The binder covers a stretch of β-sheet and its adjoining loops on a double-stranded RNA-binding domain of Staufen, a maternal effect protein of Drosophila melanogaster. Much of this surface is made of isoleucine, leucine and proline side chains, with polar and charged groups among them. The binder is a helical miniprotein of 94 residues. All structures and binding outcomes described here are computed, not measured.

Target sequence: HMKEQLLYLSKLLDFEVNFSDYPKGNHNEFLTIVTLSTHPPQICHGVGKSSEESQNDAASNALKILSK

Starting binder: MSKTELFVQAFANNIENNREQFKQIMLDLFDSGEGVKFIGEIYPEVMAIASSPKASPAERVFGRIFEKAHRFSDEPDGLELLEKAIDEILEEHQ

A model of the two together, with the target as the first chain:
Amino acid sequence: HMKEQLLYLSKLLDFEVNFSDYPKGNHNEFLTIVTLSTHPPQICHGVGKSSEESQNDAASNALKILSK
Amino acid sequence: MSKTELFVQAFANNIENNREQFKQIMLDLFDSGEGVKFIGEIYPEVMAIASSPKASPAERVFGRIFEKAHRFSDEPDGLELLEKAIDEILEEHQ
């Protein structure tokens, strides 16, 4: 649900969110990089055993950055 | 602004405000086959941005690190080389 929360916040505060997934080391692990078009722009990442898991982990980290 | 410009600015922000996260993201990207491919695809545009007279000091530092990542992508010990290069370059940057 963290991805949905981030996307909701992005519409509320009018910034873009980009998710990019990268398989890590061919070990059934995924890296997700999230960029936010905030001012200044932000970047964070997440990891997981699937693209869904890694995207939600990245979104959680992005939400922590935005809550500061 | 282009997606690559956003990417460079976001990484430069991490160099200024969260160096450990910057380092972790770069190493994780480099440790992925698709990540290395992505580095190569955007390399010319990243270098153009980082070498521009308008580039911030942090954007120039990112460019130096990104050049190392691109150069080391064909090396058998590239991940170790990149980590060392990141540590050395960030130490030079105040």
């Amino acid at each position: 649900h963290m991805k949905e929360q981030l996307l909701y916040l992005s519409k509320l505060l009018d910034f873009e969110v980009n998710f990019s997934d990268y398989p890590k080391g061919n070990h059934n692990e995924f890296l997700t990089i999230v960029t936010l078009s905030t001012h200044p722009p932000q970047i964070c990442h997440g990891v997981g055993k699937s693209s869904e898991e890694s995207q939600n982990d990245a979104a959680s980290n992005a939400l922590k950055i935005l809550s500061k | 602004m282009s997606k690559t410009e956003l990417f460079v600015q976001a990484f430069a922000n991490n160099i200024e405000n969260n160096r450990e996260q910057f380092k972790q993201i770069m190493l994780d990207l480099f440790d992925s086959g698709e990540g290395v491919k992505f580095i190569g695809e955007i390399y010319p545009e990243v270098m153009a941005i980082a070498s521009s007279p308008k580039a911030s000091p942090a954007e120039r530092v990112f460019g130096r690190i990104f050049e190392k990542a691109h150069r080391f992508s064909d090396e058998p010990d590239g991940l170790e080389l990149l980590e060392k290069a990141i540590d050395e370059i960030l130490e030079e940057h105040q």

At the start, binder helix 1 lies over target P41, Q42 and I43, while helix 2 crosses target L31, I33, C44 and H45. The following loop and helix 3 reach target Y22 and P23. Each step makes substitutions in the working design, the best binder so far, and is judged against it.

## Step 1: S32F

Problem: Binder S32, in the loop after helix 2, hydrogen-bonds to the backbone of target P23. What does phenylalanine do here?

Solution: Predicted binding is reduced, and serine stays. F32 lies against target Y22, P23, K24, F30 and L31, but the hydrogen bond goes, as does a salt bridge from binder D28 to target K24. The added packing apparently cannot repay the lost polar contacts.

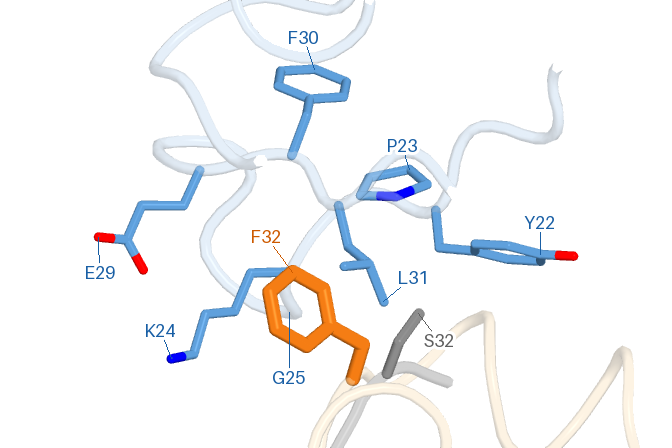
S32F is shown with the old side chain in gray, the new in orange, and target residues, including Y22, P23 and K24, in blue. The close-ups each come from a single predicted structure, whose polar contacts are dashed; only those that persist from model to model count as bonds in the text.

## Step 2: L6I

Problem: Binder L6, in helix 1, rests on target S37 and P41. Does its isomer isoleucine behave differently?

Solution: Predicted binding is essentially unchanged, so the substitution is not kept. I6 only grazes target T35, L36, S37 and P41, suggesting that close packing here matters little.

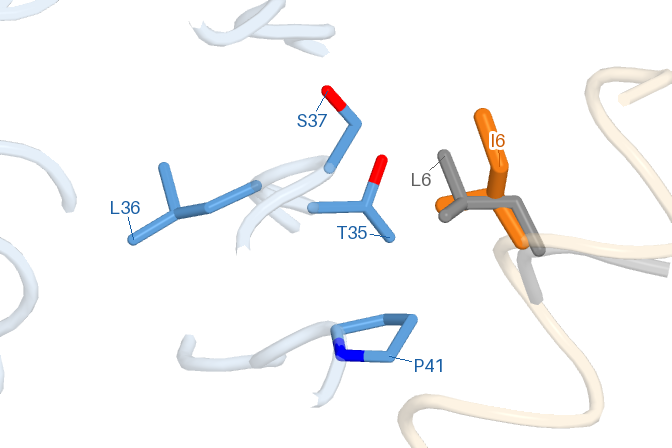
L6I is shown beside target T35, L36, S37 and P41.

## Step 3: L6I/D28L/E67K

Problem: L6I returns with two companions. Binder D28, in helix 2, pairs with target K24 and touches target L31, while binder E67, in helix 4, has no steady target contact. How does the trio fare?

Solution: Predicted binding is greatly improved, and all three enter the working design. L28 sits against target L31 and H45, and binder D31 takes over the salt bridge to K24. I6 touches target S37, and K67 has no steady partner. A hydrocarbon side chain suiting this patch better than aspartate is a plausible cause, though D28L is not tested alone.

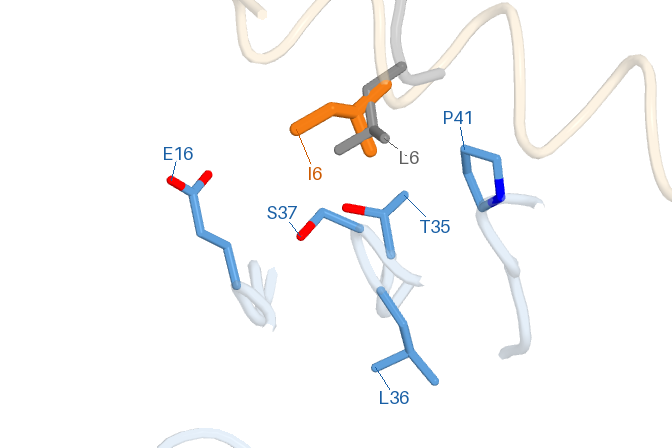
L6I is shown with target E16, T35, L36, S37 and P41.

## Step 4: R64K

Problem: Binder R64, in helix 4, makes no lasting contact with the target. Does exchanging one positive residue for another matter?

Solution: The variant scores level with the working design and is set aside. K64 also stays off the target. The salt bridge from binder D31 disappears without evident cost, so it may be dispensable.

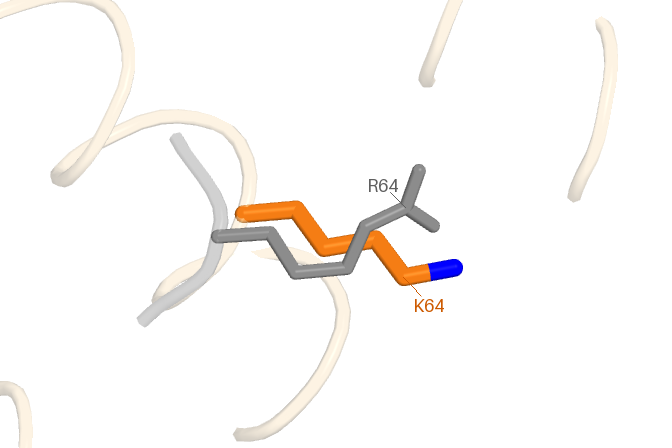
R64K is shown with no target residue near enough to draw.

## Step 5: Q9L/N13F/L28N

Problem: In binder helix 1, Q9 touches target P41, and N13 touches target P40 and hydrogen-bonds to Q42. Binder L28 covers target L31 and H45. What follows when the first two turn nonpolar and the third polar?

Solution: Predicted binding is sharply reduced, and none is kept. L9 and F13 meet the same neighbours as before, without the bond to Q42. N28 hydrogen-bonds to target K24 but leaves H45. Either loss could be responsible, and this step cannot separate them.

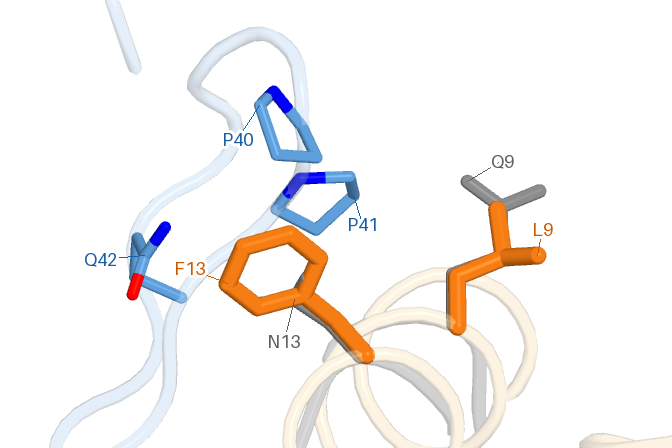
Q9L and N13F are shown with target P40, P41 and Q42.

## Step 6: F7Q

Problem: Binder F7, in helix 1, brushes target T35 and I43. What happens with glutamine in place of the ring?

Solution: Predicted binding is about the same, and F7 remains. Q7 makes similarly faint contact with target N18 and T35, so this position probably contributes little.

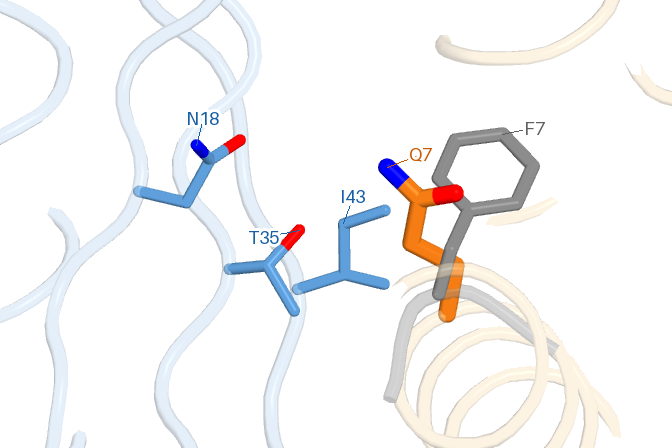
F7Q is shown near target N18, T35 and I43.

## Step 7: L28Y

Problem: Binder L28 lies on target L31 and H45. How does the larger, aromatic tyrosine compare?

Solution: It scores far below the working design and is dropped. Y28 touches the same two residues, while binder Q24 loses target H45 and binder D31 loses its salt bridge. The rigid ring may disturb the seating of helix 2, though the contacts alone do not explain so large a fall.

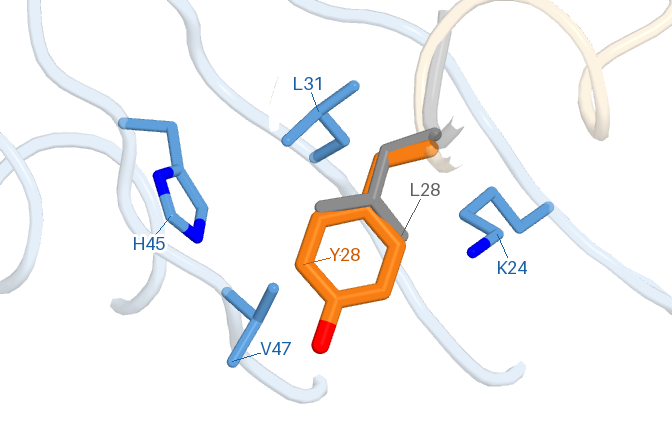
L28Y is shown among target K24, L31, H45 and V47.

## Step 8: A10H

Problem: Binder A10, in helix 1, contacts target P41, Q42 and I43. What is the effect of histidine?

Solution: Predicted binding is greatly reduced, so alanine stays. H10 hydrogen-bonds to target H45 and the I43 backbone, but the binder shifts, parting its Q9 from target P41 and its F11 from I43. Histidine probably cannot fit where the methyl group sits.

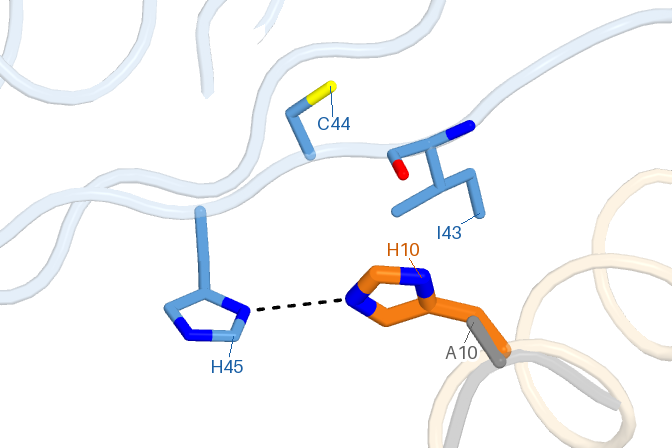
A10H is shown with target I43, C44 and H45, the old binder laid onto the new pose.

## Step 9: A10Y

Problem: The same alanine, over target P41 to I43, now becomes tyrosine. How does this ring do?

Solution: The variant scores below the working design and is discarded. Y10 lies along target I43, C44 and H45 and hydrogen-bonds to H45, yet the binder again moves and loses the same helix 1 contacts. New bonds seem not to compensate for the displacement.

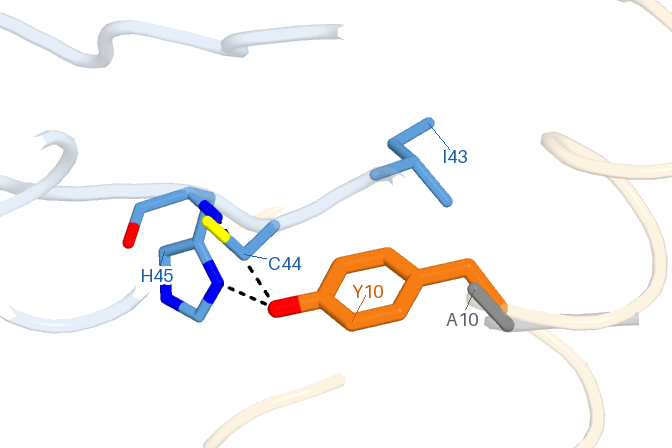
A10Y is shown with target I43, C44 and H45, the old binder superimposed on the new pose.

## Step 10: D31E

Problem: Binder D31, in helix 2, forms a salt bridge with target K24. Does a longer acid change anything?

Solution: Predicted binding is effectively unchanged, and D31 is retained. E31 makes the same bridge, presumably because the flexible lysine accommodates either length.

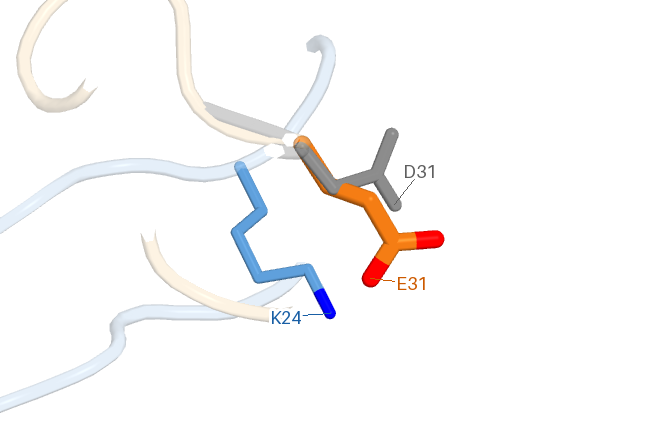
D31E is shown with target K24.

## Step 11: L28Y/R64K

Problem: Binder L28 touches target L31 and H45, whereas binder R64 has no steady partner. What do these substitutions do together?

Solution: Predicted binding is strongly reduced, and neither is adopted. Y28 now meets target K24, L31 and V47 but not H45. Given steps 4 and 7, tyrosine is the likely cause. The salt bridge from binder D31 survives here, so its loss is not needed for the fall.

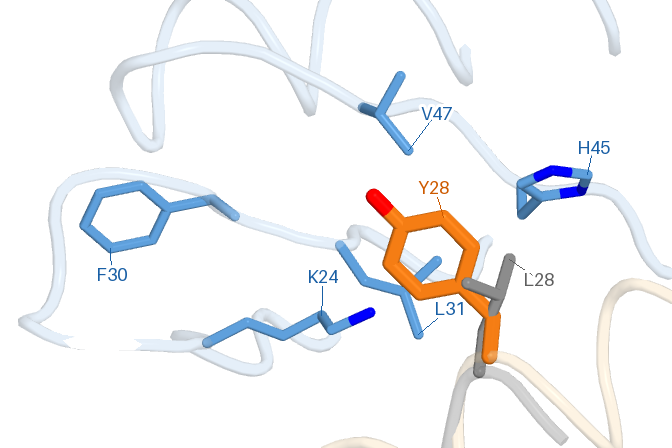
L28Y is shown with target K24, F30, L31, H45 and V47.

## Step 12: F11H/L28K

Problem: Binder F11, in helix 1, leans on target I43, and binder L28 on target L31 and H45. How do two more polar residues fare?

Solution: They leave predicted binding about unchanged and are not carried forward. H11 still touches I43, and K28 reaches target L31, H45 and V47. Lysine's flexible hydrocarbon stem may stand in for leucine, although the two substitutions could also offset each other.

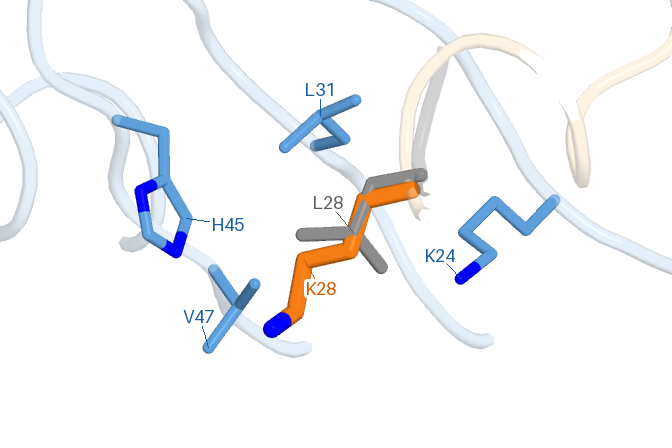
L28K is shown beside target K24, L31, H45 and V47.

## Step 13: S32F

Problem: In the current working design, S32 hydrogen-bonds to the backbone of target P23 and also touches K24. What does phenylalanine do in this setting?

Solution: It scores slightly below the working design, so serine remains. F32 spreads over target Y22, K24, E29, F30 and L31. As in step 1, the lost hydrogen bond may be worth more than the wider contact.

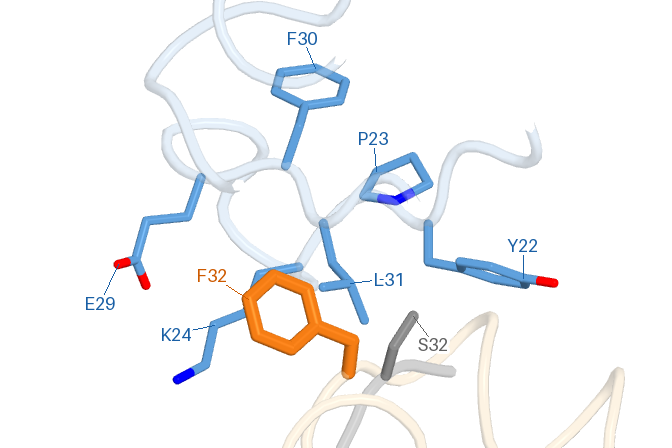
S32F is shown with target Y22, P23, K24, E29, F30 and L31.

## Step 14: Q21E

Problem: Binder Q21, in helix 2, lightly contacts target C44. What comes of turning its amide into a carboxylate?

Solution: Predicted binding is improved, and Q21E joins the working design. E21 hydrogen-bonds to both the backbone and the side chain of target H45, and binder N14 regains a bond to the target I43 backbone. That bond also appears in steps 6 and 12 without benefit, so the gain likely comes from the carboxylate, a strong acceptor, engaging H45.

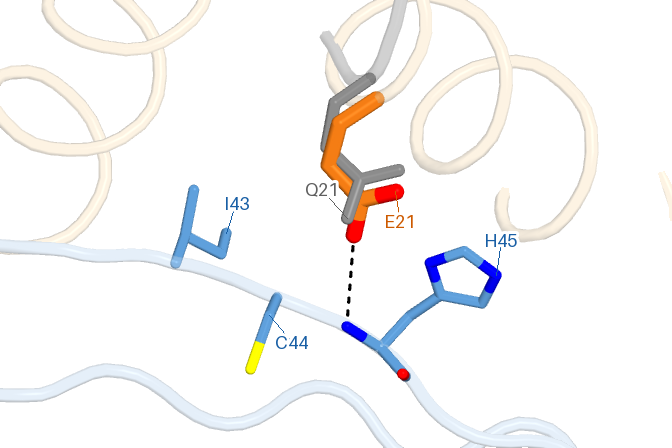
Q21E is shown next to target I43, C44 and H45.

## Step 15: F11M/Q24S

Problem: Binder F11 rests on target I43, and binder Q24, in helix 2, on target H45. What results from a flexible methionine and a short serine?

Solution: The pair scores above the working design, and both are kept. M11 maintains the contact with I43, while S24 only skims H45. Methionine may fit more easily, or serine may leave more room around H45, but the contacts give no clear explanation and neither substitution is tested alone.

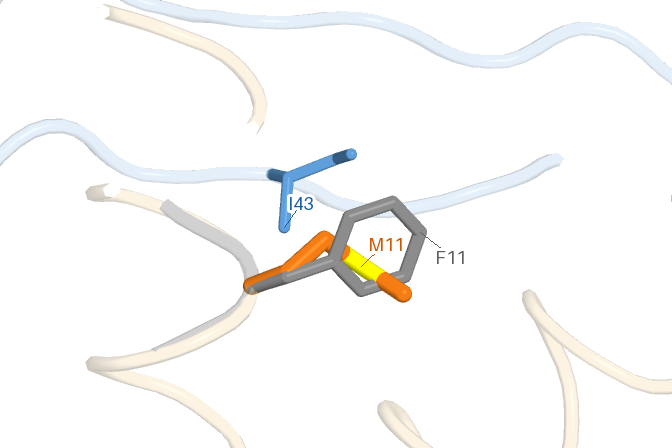
F11M is shown with target I43.

## Step 16: A10N

Problem: Binder A10 still touches target P41, Q42 and I43. How does asparagine, smaller than the rings tried earlier, perform?

Solution: Predicted binding is greatly reduced, and alanine stays. N10 keeps only I43 of those three, and binder Q9 loses target P41. Together with steps 8 and 9, this suggests room for only a very small side chain.

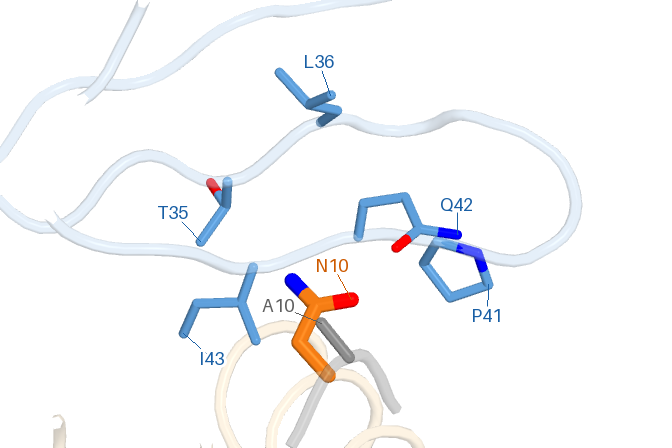
A10N is shown with target T35, L36, P41, Q42 and I43.

## What this surface favors

The best design carries L6I/F11M/Q21E/Q24S/D28L/E67K. Its predicted binding is greatly improved over the start, and its interface is modelled with confidence.

Final binder: MSKTEIFVQAMANNIENNREEFKSIMLLLFDSGEGVKFIGEIYPEVMAIASSPKASPAERVFGRIFKKAHRFSDEPDGLELLEKAIDEILEEHQ

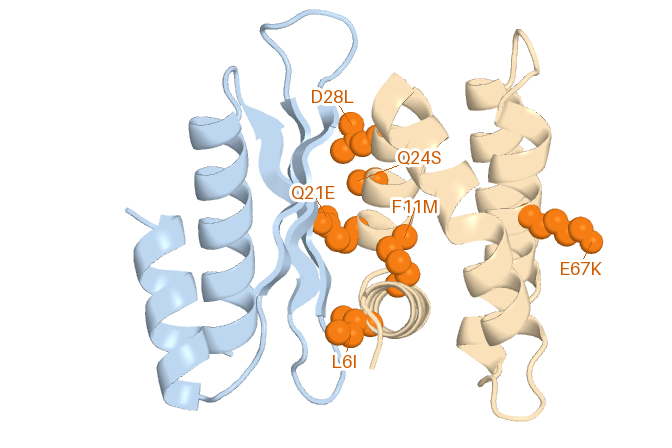
The final complex is shown with the target in pale blue, the binder in pale orange, and side chains that differ from the start as orange spheres.

The predictions favor a binder that lies close along target P41 to H45, with a small alanine at binder position 10 and a glutamate at 21 to hydrogen-bond with H45. Binder N13 and N14 add hydrogen bonds to target Q42 and the I43 backbone. Methionine at binder position 11, over I43, is favored together with serine at 24.

Over target L31 and H45, binder position 28 appears to want a nonaromatic side chain with a hydrocarbon stretch, such as leucine or perhaps lysine. Serine is preferred to phenylalanine at 32, and either acid serves at 31. Binder I25, L29 and F38 supply further nonpolar packing, though they are never varied, while the substitutions tried alone at 6, 7 and 64 make little difference.

The predictions argue against enlarging position 10 or placing an aromatic ring at 28 or 32. On this surface, extra contacts seem to be a poor trade when they displace a helix or cost a hydrogen bond to the target backbone.